Mutating a nanobody against a Pseudonocardia DUF2795 domain-containing protein

Target, a DUF2795 domain-containing protein from Pseudonocardia: MGSRFHDSTADAIPGAVRRLTLEFPAMPRPEVVQVVRASRSDLAGVPTGAVPELLERLARERLLMRAE

Starting nanobody, numbered sequentially along the chain: QVQLVESGGGLVQAGGSLRLSCAASGSLSSFIIVGWYRQAPGKERELVAAIFILSGDTYYADSVKGRFTISRDNAKNTVYLQMNSLKPEDTAVYYCAAKDRPTGQWYWGQGTQVTVSS

Here is the predicted structure of the unmutated complex.
């Protein structure tokens, strides 16, 4: 019944962290990790197979707001 | 609280076009992301397209790339989904949803039916 829940975003977090750390070099990596993990939590109520791609983009929006 | 109202759904022949509107009760600038989801009977809801408000970046599901376009009009606080080259498999209820930055909550509209006949 909830088996798709276990398949979703696991592999997407390292990729998102890698690319976002490069994009935001003044941001400490632990902070990027925190934002990516919070963004994954925000997607919990959003069904679909698009979660890995949305994760990075949502995290980018949040990092942009912090860098302002 | 945020209210989202979808409109523009209807019955259309395969190959036709429709434009959906999602009118927000407040400024679009308060959202992180606004997306269009769809759900056909007996199927799981899927994300179709999204726009990230700060960057202007967009996302499309593979099944709709090249046929659907998401856009916005900030003056009208409205997000649009232009749907071209419609196929029977696009038949679904389409929902607008937005992630609100101040509250941290997802808000959903009531949905609008799109039916594509062959």
């Amino acid at each position: 019944m909830g088996s798709r829940f276990h398949d979703s975003t696991a592999d997407a977090i390292p990729g998102a962290v890698r690319r976002l750390t490069l994009e935001f070099p003044a941001m400490p990596r632990p902070e990027v990790v925190q934002v990516v993990r919070a963004s994954r939590s925000d997607l919990a109520g959003v069904p679909t197979g698009a979660v890995p791609e949305l994760l990075e983009r949502l995290a980018r929006e949040r990092l942009l707001m912090r860098a302002e | 609280q945020v209210q989202l109202v979808e409109s523009g759904g209807g019955l259309v022949q395969a190959g036709g076009s429709l434009r959906l509107s999602c009118a927000a009760s407040g400024s679009l600038s308060s959202f992180i992301i606004v997306g269009w989801y769809r759900q056909a009977p007996g199927k799981e809801r899927e994300l179709v397209a999204a726009i990230f408000i700060l960057s202007g970046d967009t996302y499309y599901a593979d099944s709709v790339k090249g046929r659907f376009t998401i856009s916005r009009d900030n003056a009208k606080n409205t997000v649009y989904l232009q749907m071209n080259s419609l196929k029977p498999e696009d038949t679904a209820v389409y929902y607008c949803a937005a992630k609100d930055r101040p509250t941290g909550q997802w808000y959903w509209g009531q949905g609008t039916q799109v039916t594509v006949s062959s």

All structures and binding outcomes here are computational predictions, and none has been measured.

Mutant 1. Ser55Met in CDR2 and Lys99Arg in CDR3 are made together on the starting nanobody, which cannot be placed reliably on the target, so neither old residue has known contacts. Predicted binding is stronger, and this becomes the working design. Met55 lies against the target's Glu61 and Leu64, and Arg99 against its Asp42. Methionine adds nonpolar reach and arginine suits an acidic neighbor, but either mutation could be responsible.

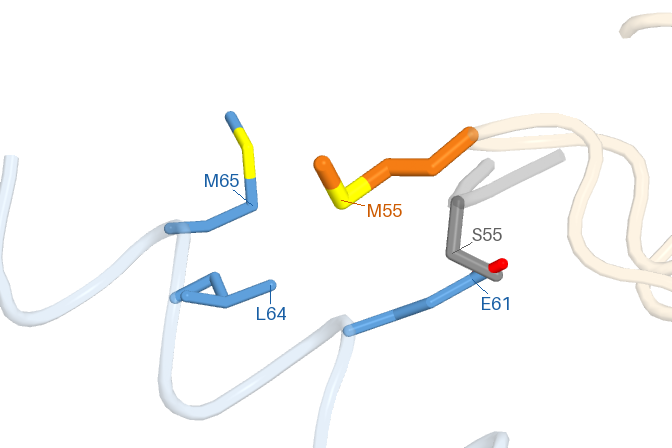
Ser55Met near target Glu61, Leu64 and Met65, with the old binder laid onto the new pose, the old side chain gray, the new one orange and target residues blue. Throughout, dashed lines are the polar contacts of just the one model drawn; the text counts only contacts that most of the models share.

Mutant 2. Met55Gly is paired with Trp106Asp in CDR3. Met55 touches target Glu61 and Leu64, while Trp106 rests on target Val46 and hydrogen-bonds to the backbone of Ala44 in the same loop. The prediction is weaker binding, so both mutations are dropped. No reliable pose emerges, plausibly because two large packing side chains are lost at once.

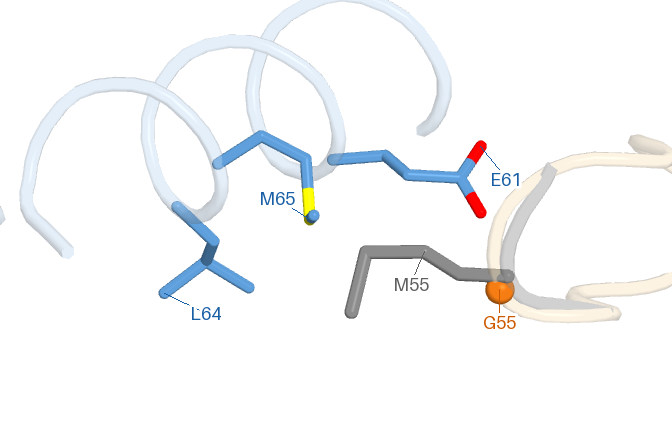
Met55Gly beside target Glu61, Leu64 and Met65.

Mutant 3. Leu54Tyr and Asp57Ser both alter CDR2. The binder's Leu54 contacts target Met65, and its Asp57 packs and forms a salt bridge with target Arg57 while sitting near the like-charged Glu61. Binding is predicted to be weaker, and the working design stands. With no dependable pose, this mutant cannot distinguish the effect of a bulkier ring from that of a lost charge.

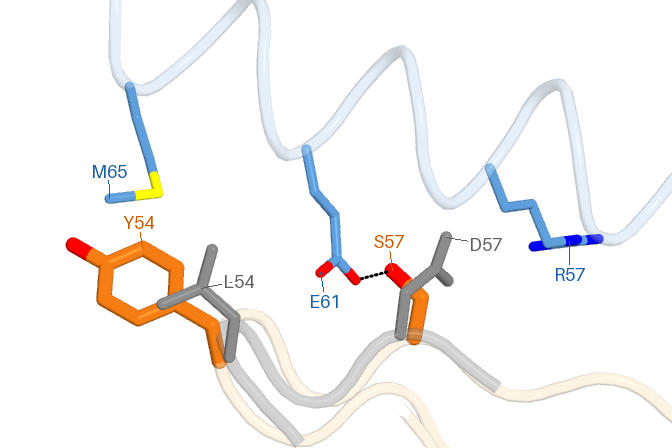
Asp57Ser and Leu54Tyr with target Arg57, Glu61 and Met65.

Mutant 4. Phe52Leu changes a CDR2 residue that sits against Leu54, Arg57, Leu58 and Glu61 on a target helix. Predicted binding is much stronger, and the mutation joins the working design. Leu52 keeps the same partners, while the binder's Leu54 gains contact with target Arg62 and Met55 with target Met65. The smaller, still hydrophobic side chain probably lets the loop settle more closely along the helix.

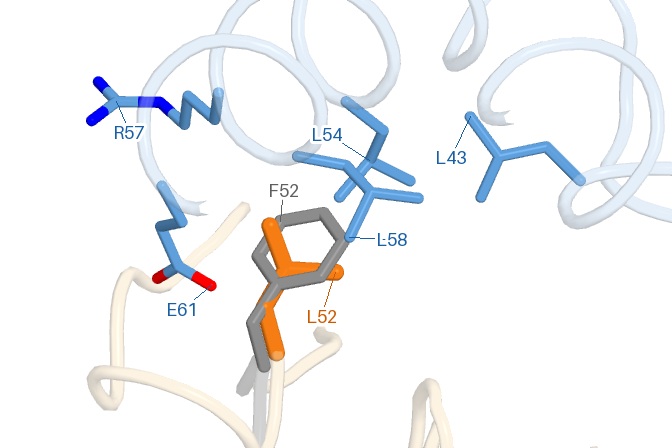
Phe52Leu among target Leu43, Leu54, Arg57, Leu58 and Glu61.

Mutant 5. Leu52Trp comes with Thr58Asp, also in CDR2. Leu52 occupies the helical patch just described, whereas Thr58 only grazes target Glu53 and Arg57. The pair gives much weaker predicted binding and is discarded. The model finds no convincing placement. Tryptophan may be too large where leucine outperforms phenylalanine, though an added acid near target Glu53 could also contribute.

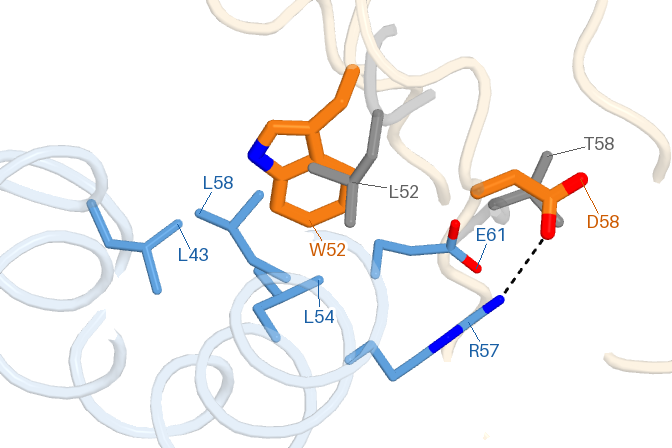
Leu52Trp and Thr58Asp with target Leu43, Leu54, Arg57, Leu58 and Glu61.

Mutant 6. Asp57Thr is combined with Arg99Leu. In the working design, Asp57 leans on target Arg57 and makes a backbone hydrogen bond to Glu61, close to that residue's negative charge. Arg99 touches target Asp42 and hydrogen-bonds to the backbone of Ser41, Asp42 and Ala44. Predicted binding turns out far weaker, and neither mutation is kept. Thr57 adds a hydrogen bond to Glu61, but Leu99 only packs against Asp42, and the binder's Leu52, Leu54 and Met55 lose some contacts. The missing arginine hydrogen bonds are the likelier cause, although the pairing leaves this open.

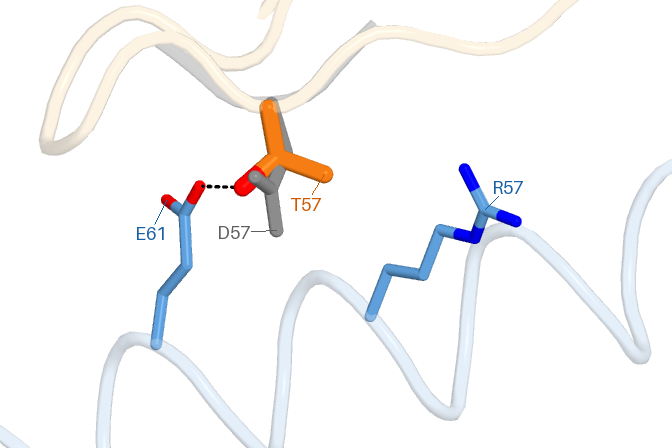
Asp57Thr next to target Arg57 and Glu61.

Mutant 7. Ile33Ser alters a CDR1 residue that touches target Leu54. This single mutation makes predicted binding much weaker and is set aside. The binder no longer has a trustworthy pose. A small polar serine presumably cannot cover the target's leucine as isoleucine does, which suggests that even a modest hydrophobic contact can matter greatly.

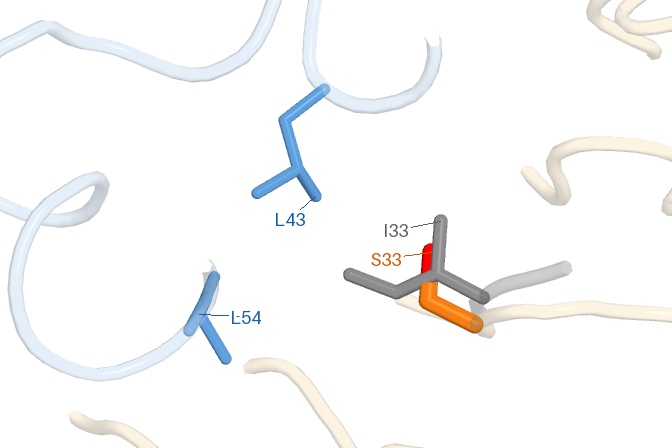
Ile33Ser near target Leu43 and Leu54.

Mutant 8. Leu52Tyr and Arg99Lys replace the leucine facing target Leu54, Arg57, Leu58 and Glu61 and the arginine bonded to the target backbone around Asp42. Much weaker binding is predicted, leaving the working design unchanged. No pose is reliable. Tyrosine restores aromatic bulk, and lysine keeps the charge without arginine's broad hydrogen-bonding head, so either could account for the loss.

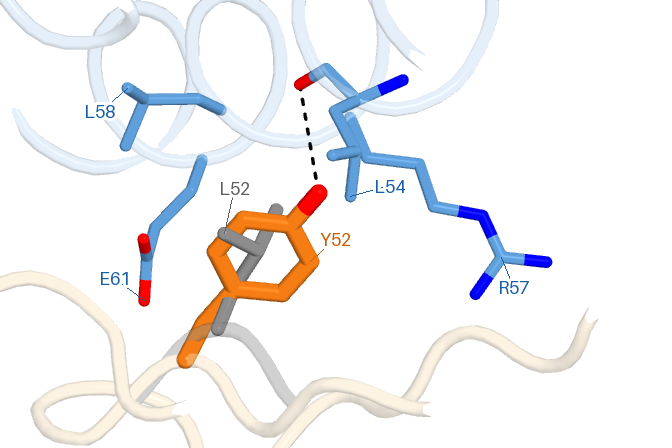
Leu52Tyr facing target Leu54, Arg57, Leu58 and Glu61.

Mutant 9. Thr58Asn and Tyr59Val change neighbors in CDR2. Thr58 brushes target Glu53 and Arg57, and Tyr59 covers target Ala50, Glu53 and Leu54. Together they leave predicted binding far weaker and are not retained. Asn58 still brushes Arg57, while Val59 touches Glu53, Leu54 and Arg57 but misses Ala50. The binder's Leu54, Met55 and Asp57 also lose contacts. Removing the broad ring may unsettle the loop, though Asn58 could share the blame.

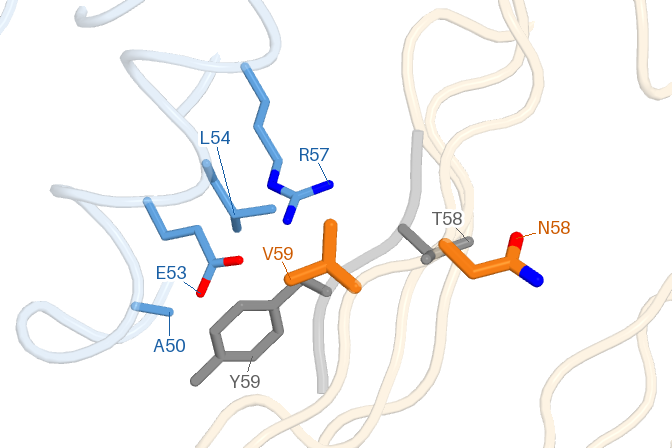
Tyr59Val and Thr58Asn with target Ala50, Glu53, Leu54 and Arg57.

Mutant 10. Ile32Asp in CDR1 accompanies Thr58Asp. Ile32 packs against target Asp42 and Leu58, while Thr58 sits at the edge of the interface by target Glu53 and Arg57. Predicted binding is much weaker, so the working design stays. The mutant cannot be placed with confidence. Both new acids would lie near target acids, and Asp32 also gives up hydrophobic packing, but these effects cannot be separated.

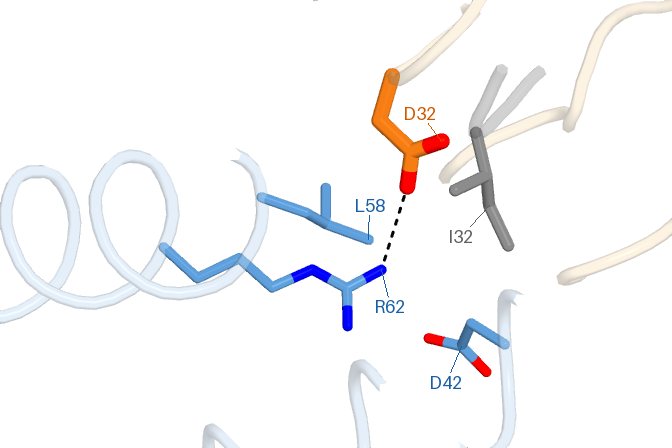
Ile32Asp near target Asp42, Leu58 and Arg62.

Mutant 11. Pro102Ala changes a CDR3 residue with no lasting target contact. Predicted binding is about the same, and the working design keeps proline. Alanine makes no consistent contact either, and the loop apparently does not depend on proline's rigidity here.

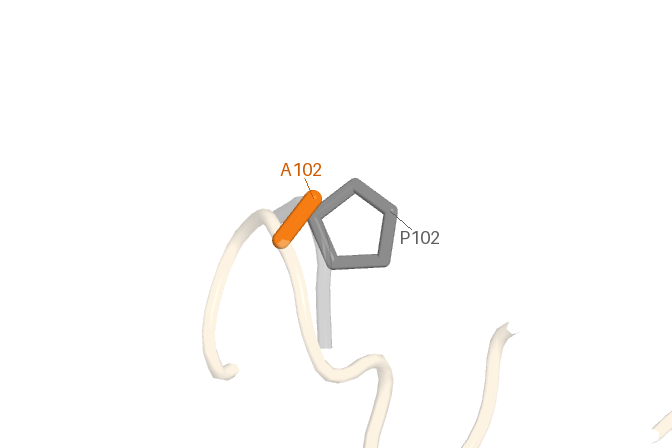
Pro102Ala, with no target residue close enough to draw.

Mutant 12. Thr103Ser alters the next CDR3 residue, which also lacks a steady partner on the target. The prediction is essentially unchanged, and threonine stays. Serine likewise forms no stable contact, so the missing methyl group probably has little to do with the interface.

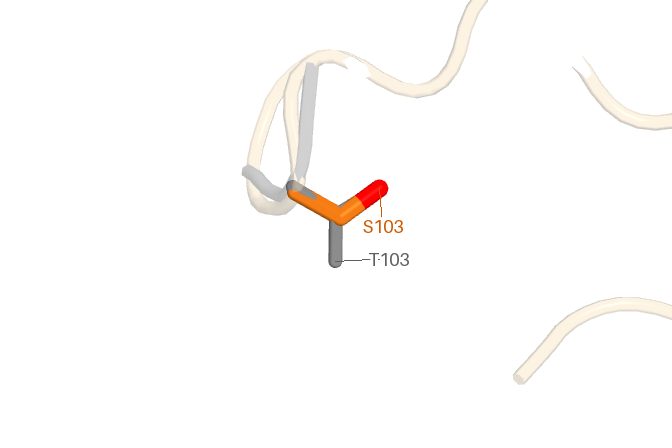
Thr103Ser, with no target residue within drawing range.

Mutant 13. Asp57Ser is now made alone. Asp57 rests on target Arg57 and has a backbone hydrogen bond to Glu61, whose charge it shares. Stronger binding is predicted, and Ser57 enters the working design. Serine preserves both contacts and adds a hydrogen bond to Glu61, so a small hydroxyl group appears to replace repulsion with attraction. This points toward Leu54Tyr as the problem in mutant 3, although that mutant still carried Phe52.

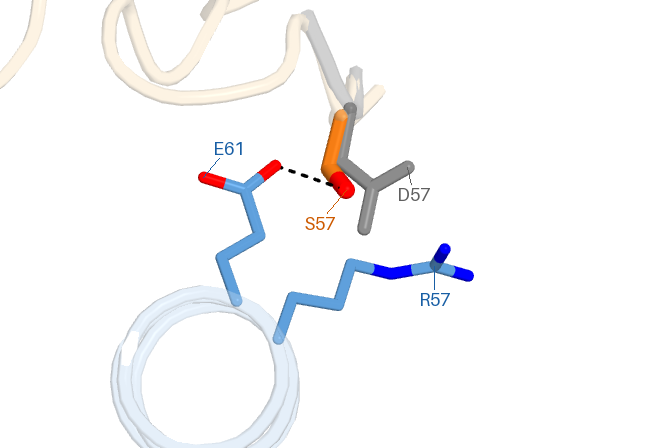
Asp57Ser beside target Arg57 and Glu61.

Mutant 14. Leu54Glu replaces a binder leucine that now contacts target Glu61, Arg62 and Met65. Predicted binding is weaker, and leucine is retained. Glu54 touches only Met65 and forms no salt bridge with Arg62, which now has the binder's like-charged Arg101 nearby. The position seems to favor aliphatic packing along these long side chains over a charge.

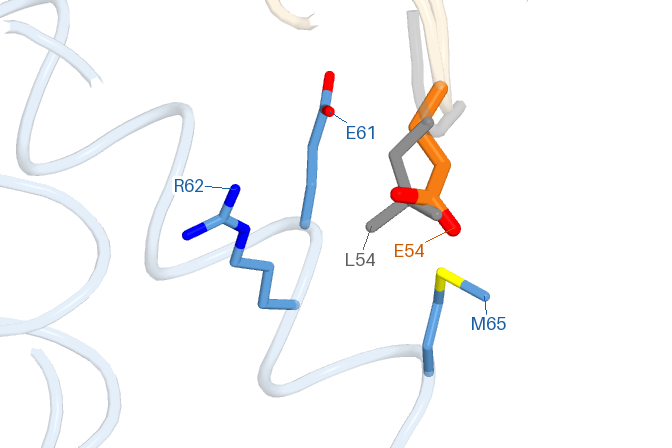
Leu54Glu with target Glu61, Arg62 and Met65.

Mutant 15. Met55Thr changes a residue that lies across target Glu61, Leu64 and Met65 and makes a backbone hydrogen bond to Glu61. The result is far weaker predicted binding, so Met55 stays. Thr55 merely touches Glu61, and the binder's Ile32, Ile33 and Leu52 lose contacts too. Methionine's long nonpolar side chain likely holds this end of the interface in place, consistent with the poorer designs carrying serine or glycine here.

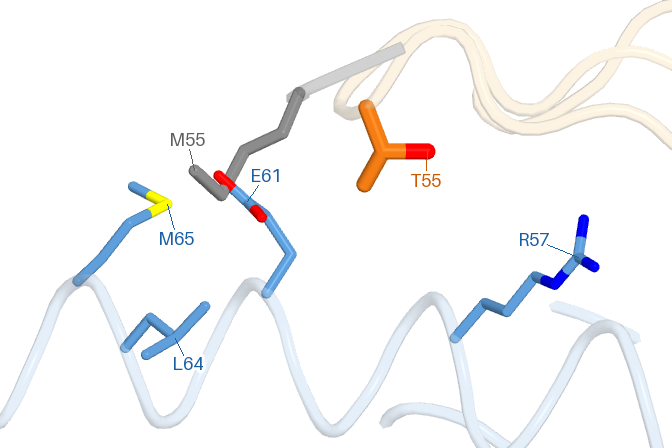
Met55Thr near target Arg57, Glu61, Leu64 and Met65.

Mutant 16. Ile32Lys puts a positive charge where isoleucine meets target Asp42 and Leu58. Binding is predicted to be much weaker, and the mutation is rejected. No credible pose remains, despite the chance to pair with Asp42. Since the Asp32 mutant also fares badly, hydrophobic contact with target Leu58 probably matters more than either charge.

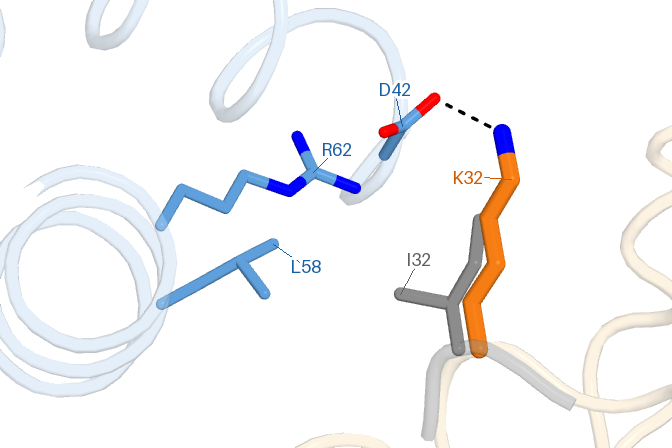
Ile32Lys near target Asp42, Leu58 and Arg62.

Mutant 17. Arg99Asn replaces the arginine that packs against target Asp42 and bonds to the backbone of Ser41, Asp42 and Ala44. Weaker binding is predicted, so arginine remains. Asn99 keeps only a hydrogen bond to the Asp42 backbone. It is probably too short to span this stretch, and the leucine and lysine mutants also fit a need for arginine's reach and multiple donors.

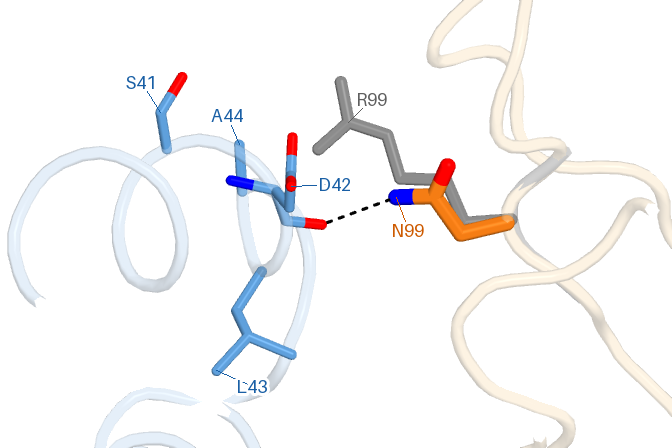
Arg99Asn with target Ser41, Asp42, Leu43 and Ala44.

Mutant 18. Ser57Asn changes the serine that touches target Arg57 and hydrogen-bonds to Glu61. Predicted binding comes out weaker, and serine is kept. Asn57 retains those interactions and adds packing against Glu61, while the binder's Arg101 comes near the like-charged target Arg62. The contacts do not clearly explain the loss, though the larger side chain may shift the pose.

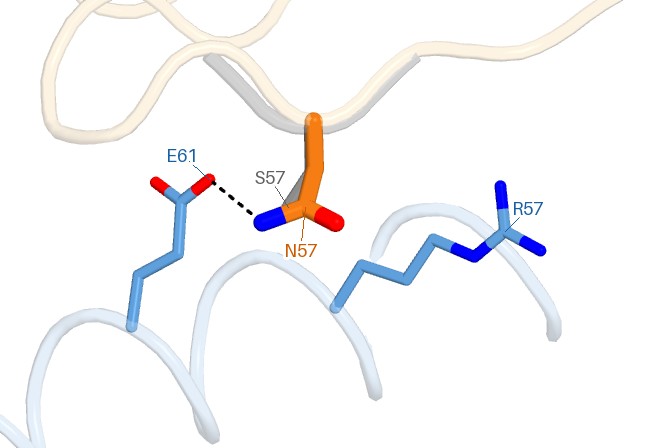
Ser57Asn beside target Arg57 and Glu61.

The best design overall is mutant 13, which carries Phe52Leu, Ser55Met, Asp57Ser and Lys99Arg. It has a confidently modelled interface and much stronger predicted binding than the starting nanobody.

Final sequence: QVQLVESGGGLVQAGGSLRLSCAASGSLSSFIIVGWYRQAPGKERELVAAILILMGSTYYADSVKGRFTISRDNAKNTVYLQMNSLKPEDTAVYYCAARDRPTGQWYWGQGTQVTVSS

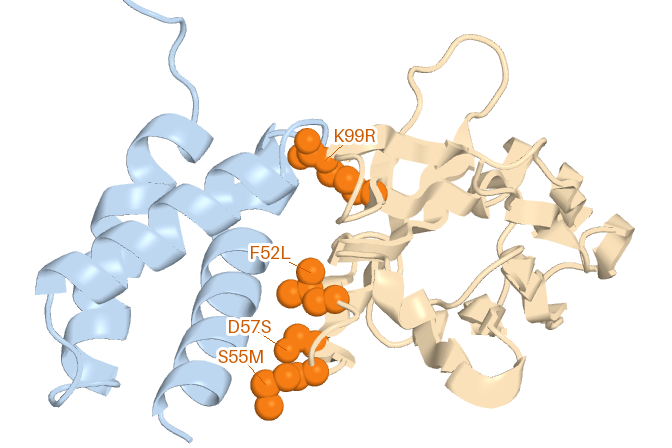
The whole final complex, with the target pale blue, the binder pale orange and side chains that differ from the start shown as orange spheres.

The predictions favor a binder that lays hydrophobic side chains along the target helix from Ala50 to Met65. Leucine suits binder position 52, leucine at 54 follows target Glu61, Arg62 and Met65, and a long methionine at 55 reaches target Leu64 and Met65. In CDR1, Ile32 and Ile33 cover target Leu58 and Leu54, respectively. Tyr59 spans target Ala50, Glu53 and Leu54, though it is never mutated alone.

The favored polar groups are a small, neutral serine at binder position 57, bonding to target Glu61, and arginine at 99, bonding to the target backbone at Ser41, Asp42 and Ala44. The target's loop from Ala44 to Pro47 is met by the binder's Trp106 and framework Tyr37 and Leu47, whose individual contributions are untested. Binder positions 102 and 103 tolerate the small changes tried.

The predictions argue against aromatic bulk at binder position 52, charges at 32 or 54, small polar residues at 33 or 55, aspartate or asparagine at 57, and replacing Arg99. Although the target surface carries many charges, it appears to reward close nonpolar packing and well-placed hydrogen bonds more than simple charge matching.